# Fitting a helical minibinder to a biotin carrier protein

A methionine sits on a loop at the edge of this binding site, next to the lysine that carries biotin in this protein family. The target is the biotin carboxyl carrier protein subunit of acetyl-CoA carboxylase from Lachnospiraceae, and the binder is a 94-residue minibinder.

Target sequence: MKNYTITVNGKSYDVSVEEKGASASAPAAAPAPKAPAAPAGNQGSRKILCEAQGKVFKIAAGPGTKVKPGDPIVVLEVMKMETPVVAPVAGTVATIECKEGDPCDTGDLLATMNDD

Starting binder: SDPAEENMRKIFMSLNYAANVELSVKKLIKIVDKNIKIAKKAIKEAKNKKYARRILRALRKAKRELKKMPKKALRIMRKAMRTALKQLRAYMNQ

Backbone model:
Amino acid sequence: MKNYTITVNGKSYDVSVEEKGASASAPAAAPAPKAPAAPAGNQGSRKILCEAQGKVFKIAAGPGTKVKPGDPIVVLEVMKMETPVVAPVAGTVATIECKEGDPCDTGDLLATMNDD
Amino acid sequence: SDPAEENMRKIFMSLNYAANVELSVKKLIKIVDKNIKIAKKAIKEAKNKKYARRILRALRKAKRELKKMPKKALRIMRKAMRTALKQLRAYMNQ
Repeated sequence: MKNYTITVNGKSYDVSVEEKGASASAPAAAPAPKAPAAPAGNQGSRKILCEAQGKVFKIAAGPGTKVKPGDPIVVLEVMKMETPVVAPVAGTVATIECKEGDPCDTGDLLATMNDD
Repeated sequence: SDPAEENMRKIFMSLNYAANVELSVKKLIKIVDKNIKIAKKAIKEAKNKKYARRILRALRKAKRELKKMPKKALRIMRKAMRTALKQLRAYMNQ
């Protein structure tokens, strides 16, 4: 068990960190490290990029969704065509990095996933 | 509806799929060959044939590159897909 003193806004706090898991240790201000929508604050190892300029039409598979190769994760609107951005391999969607209505350019990060 | 435009849209959608999914080079060559046939049909149907001809040239180049550099297959397919999109945009804006 490790003890830390942190100062927030001029006040000092003693915190204890359990080495096996810091999940109960919200450093005073860190309840969930990220929005609870997903462990989605943790990007997956595989990046899903925009490959054609367009606009995000909808999110087809949110964080935690199991996908197979070819399953849509994000659907873009490109030249008024609903253009699915699909999973390259089987896995699980980890994060969504865009929202409906956002413009996107080639190379923009749309989502991440973890391979099976 | 414009049948040449429709066929160029089909080419773009097919190449978009192939540029995202990890497929074997043999499967990618089959997709490119199918789209070569669609591009030839688009050339016959179009009043201004230059855009579909540019797509056909890009598809033939992609086929040669897939055979020559199979490890770059995703880059080859993304390039072909973006060329098809560029020519489709230009065709619709003429």

Every structure and outcome here is computed, and nothing is measured. The binder meets the target through helix 1, the loop after it, and helix 4. Each candidate is made from and compared with the best design so far, called the parent.

## Helix 1 and the target's strands

Q: What happens with Met13 to Gln in binder helix 1 and Glu22 to Asp in the following loop?

A: Predicted affinity is much lower. Gln13 still touches target Met81 but loses Thr83. Asp22 keeps the backbone hydrogen bond to target Pro88 but loses the Arg46 salt bridge and the Val89 contact, probably because it is shorter. Either mutation could be responsible.

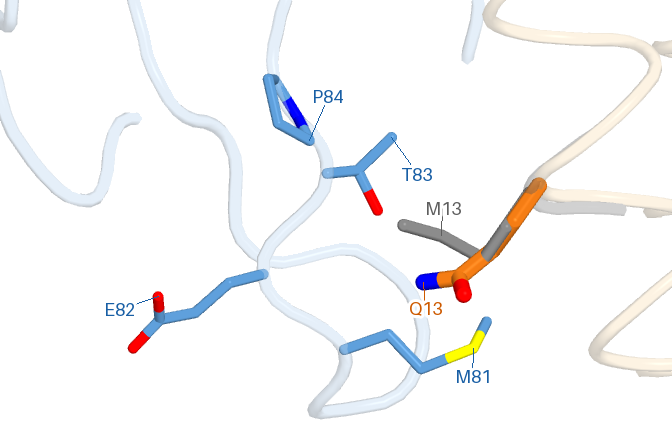
Binder Met13 to Gln beside target Met81 and Thr83, with the old side chain gray, the new one orange and target residues blue. In every panel, a dashed line is a polar contact in that particular model; the text follows the consensus of the predictions, so the two can differ.

Q: How does the binder fare with Asn20 to Ser in helix 1 and its own Met81 to Trp in helix 4?

A: The calculation disfavors the pair. Asn20 rests against target Val86, which the smaller serine only grazes, while Trp81 retains contact with target Glu51 and Ala52. Some contacts appear elsewhere, but helix 1 loosens around target Val78, Met79 and Met81.

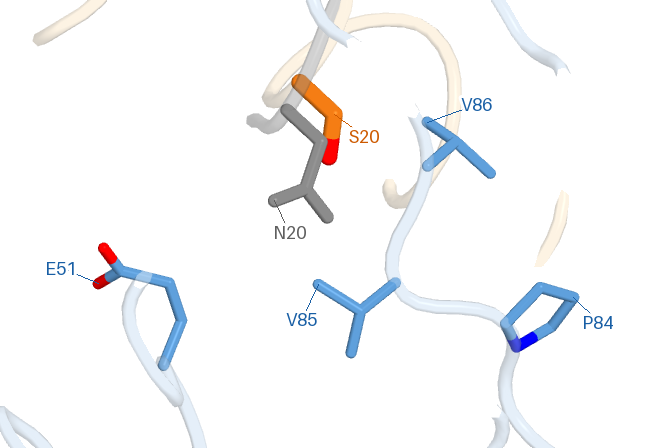
Binder Asn20 to Ser near target Pro84, Val85 and Val86.

Q: What about Met13 to Leu with Asn16 to Met, a turn apart on binder helix 1?

A: The modelled interface improves, and this candidate becomes the parent. Leu13 keeps the contacts with target Met81 and Thr83. Met16 gives up a hydrogen bond to the target's Pro84 backbone but lies against Glu51 as well as Thr83, and binder Tyr17 now meets target Gly70. The added packing may outweigh the lost bond.

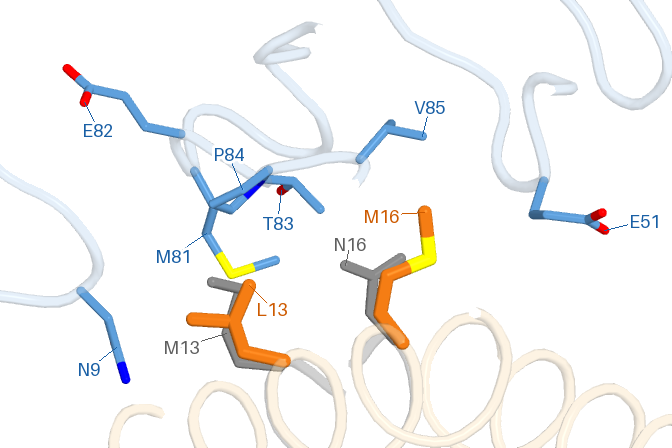
Binder Met13 to Leu and Asn16 to Met, with target Glu51, Met81, Thr83 and Pro84.

Q: What does binder Leu13 to Thr do on its own?

A: It is expected to hurt greatly. Leucine covers target Met81 and Thr83, whereas threonine only brushes Met81. Being short, polar and branched near the backbone, it probably suits neither this patch nor the helix.

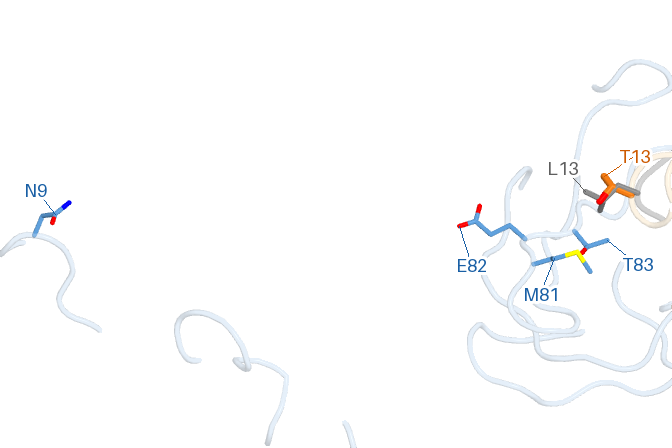
Binder Leu13 to Thr beside target Met81 and Thr83.

## The periphery and the surroundings of target Glu51

Q: How do binder Asp2 to Ser, near the chain's start, and Leu74 to Gln, in helix 4, affect the design?

A: Predicted affinity is higher, and both mutations pass into the parent. Neither position has a lasting contact with the target before or after, so the contacts do not explain the gain.

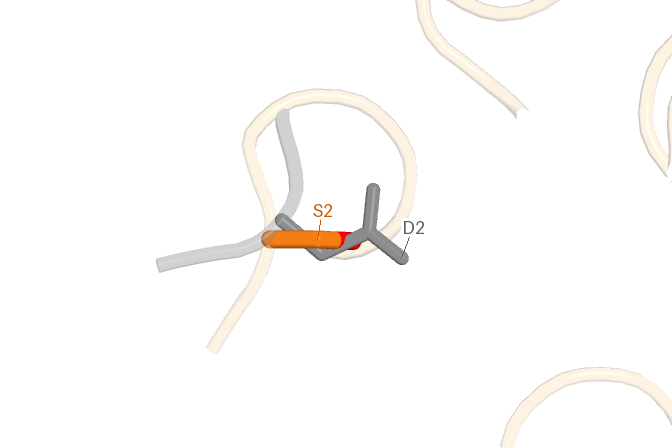
Binder Asp2 to Ser, with no target residue close enough to draw.

Q: What follows from binder Leu13 to Met together with Arg78 to His in helix 4?

A: This candidate is far less likely to bind, by the model. His78 touches and hydrogen-bonds to target Glu51, but arginine's salt bridge is gone, as expected for a mostly neutral side chain. Met13 keeps target Thr83 and loses Met81, and binder Met16 leaves Glu51. The lost charge is a plausible cause, though it is not tested alone.

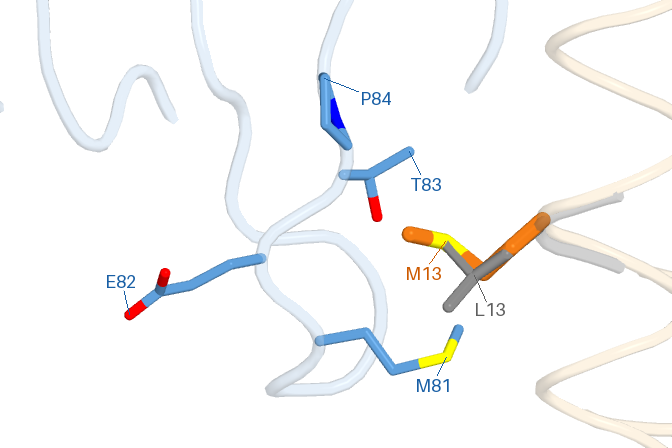
Binder Leu13 to Met near target Met81 and Thr83.

Q: And binder Met16 to Asn, the starting residue at this helix 1 position?

A: The modelled interface deteriorates. Asn16 regains the hydrogen bond to the target's Pro84 backbone but surrenders the packing against Glu51 and Thr83. This single mutation supports the idea that a long nonpolar side chain is worth more here than that bond.

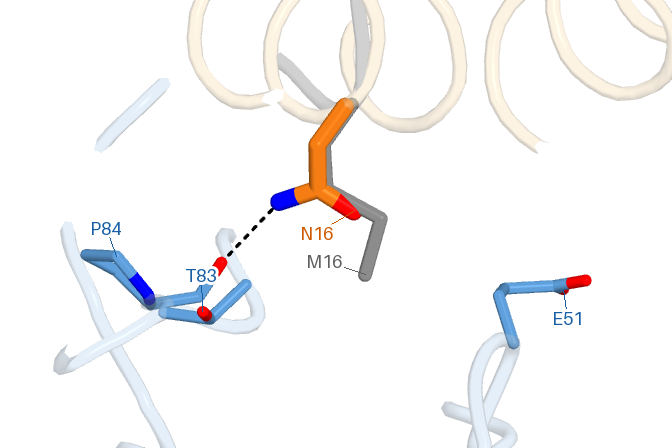
Binder Met16 to Asn among target Glu51, Thr83 and Pro84.

Q: What if binder helix 4 takes Arg78 to Asp and Met81 to Val?

A: The calculation strongly disfavors this. Both old residues lean on target Glu51, and neither replacement holds a contact with the target. Binder Arg82 loses its salt bridge to Glu51 too. Aspartate may repel the glutamate, and valine may be too short to reach it.

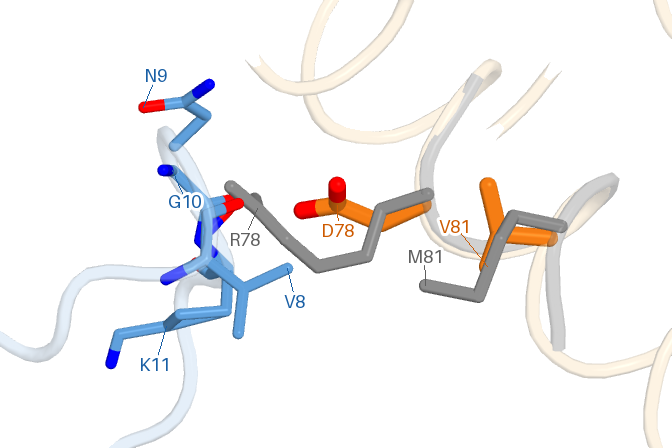
Binder Arg78 to Asp and Met81 to Val, with the old binder overlaid on the new pose near target Val8, Asn9, Gly10 and Lys11.

Q: How does Arg82 to Phe fare, on the same binder helix?

A: Predicted affinity is lower. The ring touches target Glu51 but cannot replace the salt bridge, and binder Arg89 loses its hydrogen bond to the target's Gln53 backbone. Positive charge seems more useful here than bulk alone.

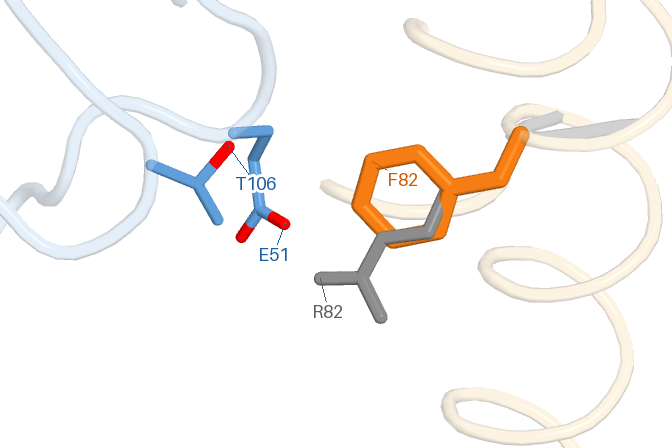
Binder Arg82 to Phe near target Glu51 and Thr106, with the old binder overlaid on the new pose.

## The ends of helix 1 and the adjoining loop

Q: What comes of Arg9 to Pro and Phe12 to Ala, early in binder helix 1?

A: The modelled interface deteriorates sharply. Phe12 spans target Val78, Met81 and Thr83, and alanine holds none of them. Pro9 still touches target Met81 but loses the hydrogen bond to the Met79 backbone. Removing the ring probably leaves a gap, and proline may strain the helix, but their effects cannot be separated.

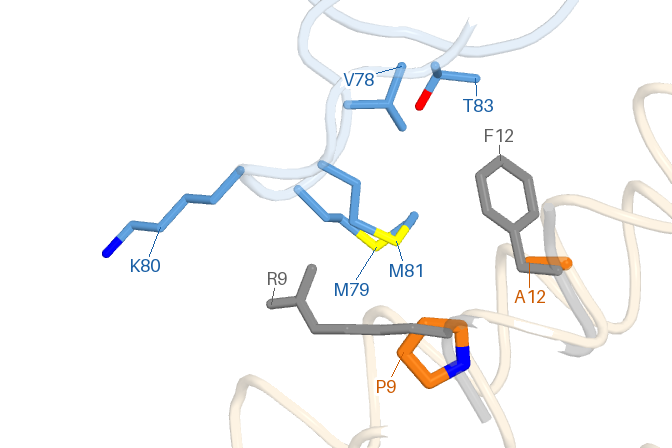
Binder Arg9 to Pro and Phe12 to Ala, with target Val78, Met79, Met81 and Thr83.

Q: At the other end of that helix, what does binder Asn20 to Gln do?

A: The calculation favors it, and it joins the parent. By this stage Asn20 only skims target Glu51, Val86 and Pro88. Gln20 hydrogen-bonds to the backbone of target Pro84 and Val86 and nestles against Val85 and Val86. An extra methylene apparently brings the amide within reach of the strand.

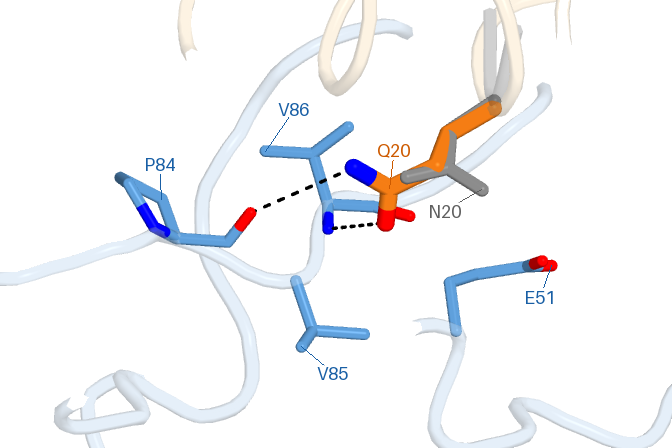
Binder Asn20 to Gln alongside target Pro84, Val85 and Val86.

Q: What about Glu22 to Leu in the binder loop?

A: Binding becomes far less likely, by the model. Glu22 forms a salt bridge with target Arg46, shares a backbone hydrogen bond with Pro88 and touches Val89. The candidate cannot be placed reliably on the target, so its contacts are unknown, but losing the charge pair is a reasonable explanation.

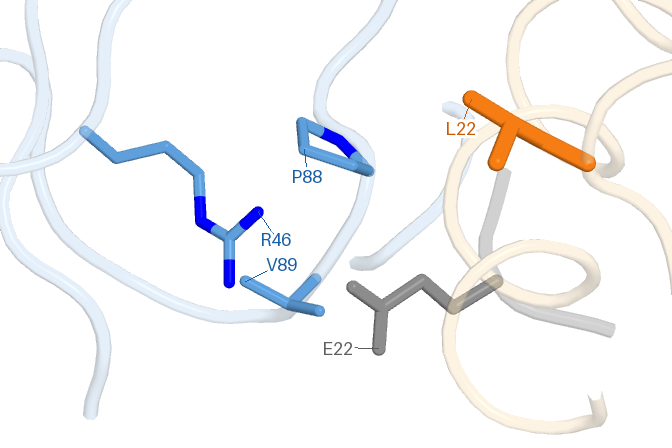
Binder Glu22 to Leu, overlaid on the parent's pose near target Arg46, Pro88 and Val89.

Q: How does the binder respond to Gln20 to Glu in helix 1 with Leu88 to Met in helix 4?

A: Predicted affinity falls steeply. In the parent, Gln20 bonds to the target's backbone and Leu88 touches target Met81, while the candidate has no trustworthy bound arrangement. Glutamate lacks the amide's hydrogen bond donor and adds negative charge near target Glu51, which may matter, although Met88 could contribute.

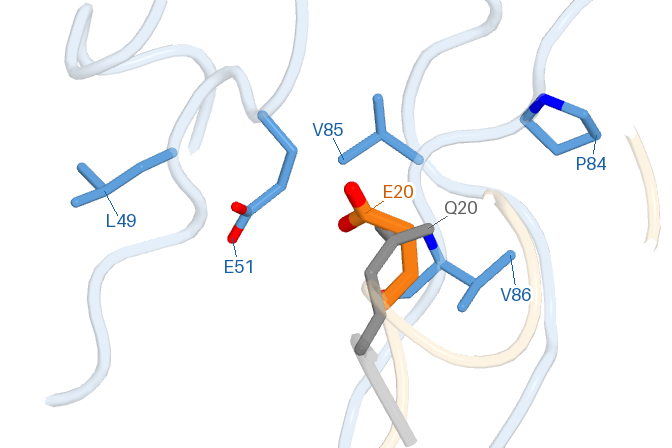
Binder Gln20 to Glu, overlaid on the parent's pose near target Glu51, Pro84 and Val86.

## Across both contact helices

Q: What is the effect of binder Ser2 to Asp, near the chain's start, with Arg9 to Lys in helix 1?

A: Predicted affinity is about the same, and the parent stays. Position 2 remains off the interface. Lys9 lies against target Met81 just as Arg9 does in this parent, suggesting that either long, positive side chain serves.

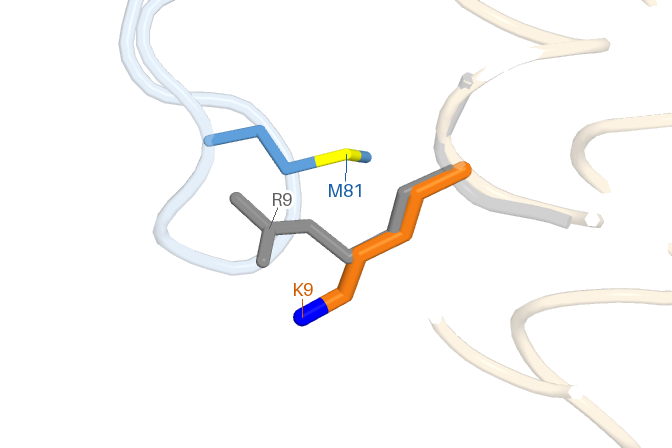
Binder Arg9 to Lys beside target Met81.

Q: And binder Tyr17 to Phe in helix 1 with Leu85 to Glu in helix 4?

A: The calculation has no clear preference, so neither is kept. Phe17 retains target Gly70 and adds Val86. Glu85 loses leucine's contact with target Val78 and only grazes nearby loops. Other contacts shift in both directions, so gains may offset losses, or both mutations may be nearly neutral.

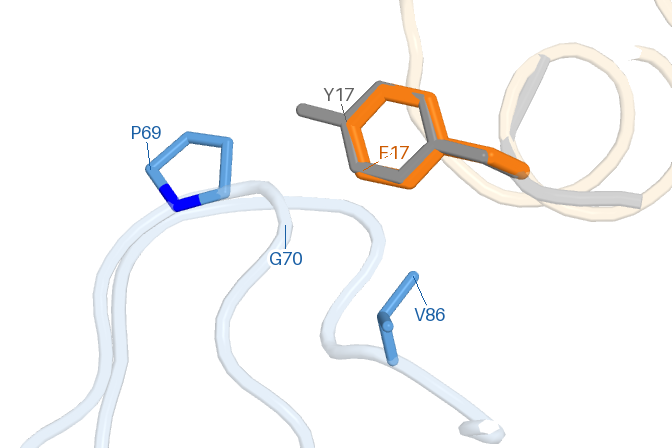
Binder Tyr17 to Phe near target Pro69, Gly70 and Val86.

Q: What happens with binder Leu13 to Ala in helix 1 and Arg78 to Asn in helix 4?

A: The pair is expected to hurt. Ala13 loses leucine's contact with target Thr83, and Asn78 scarcely reaches target Glu51, with no salt bridge. Binder Met16 picks up target Ala52. The contacts do not make clear why this costs less than threonine at position 13 does in an earlier parent.

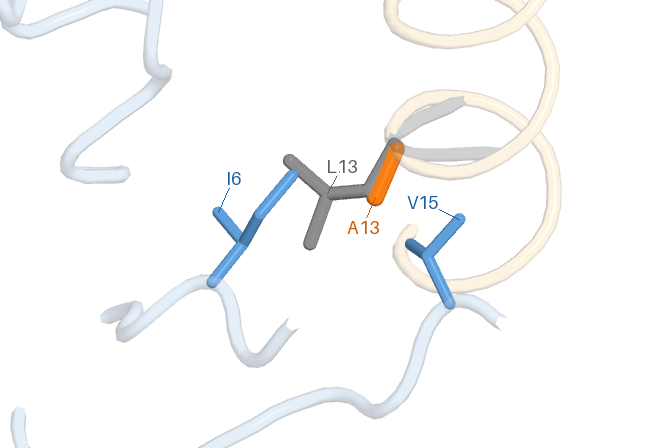
Binder Leu13 to Ala, with the old binder overlaid on the new pose near target Ile6 and Val15.

## The whole interface

The best design carries Asp2 to Ser, Met13 to Leu, Asn16 to Met, Asn20 to Gln and Leu74 to Gln. The calculation strongly favors it over the start and models its interface with confidence.

Final binder: SSPAEENMRKIFLSLMYAAQVELSVKKLIKIVDKNIKIAKKAIKEAKNKKYARRILRALRKAKRELKKMPKKAQRIMRKAMRTALKQLRAYMNQ

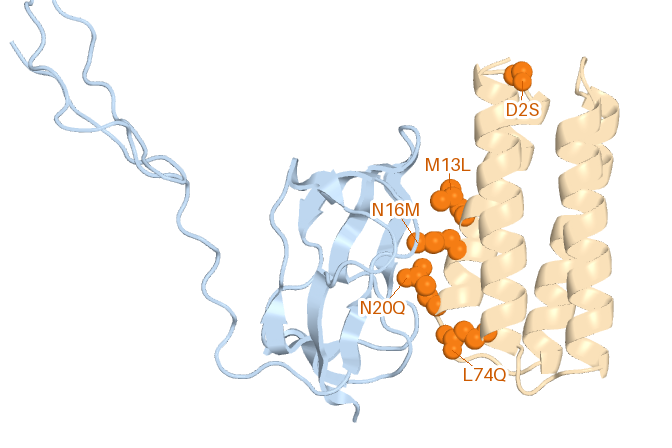
The final complex, with the target pale blue, the binder pale orange and side chains that differ from the start as orange spheres.

The predictions favor a nonpolar stripe on binder helix 1. Phe12 covers target Val78, Met81 and Thr83, Leu13 adjoins Thr83, and Met16 stretches from Thr83 to Glu51. Further along, they favor the long neutral amide of binder Gln20 against the target's backbone, and binder Glu22 opposite target Arg46.

On helix 4, the favored design pairs positive Arg78 and Arg82 with target Glu51, with binder Met81 alongside. Binder Leu85, Leu88, Arg89 and Met92 cover the target's Val78, Met79 and Met81 patch, though their individual worth is untested.

Single mutations argue against threonine at binder position 13, asparagine at 16 or 20, and nonpolar replacements for the charges at 22 and 82. With less certainty, since the mutations come in pairs, the predictions also discourage proline at 9, a small residue at 12, an acid at 20, a shorter acid at 22, and giving up the positive charge at 78.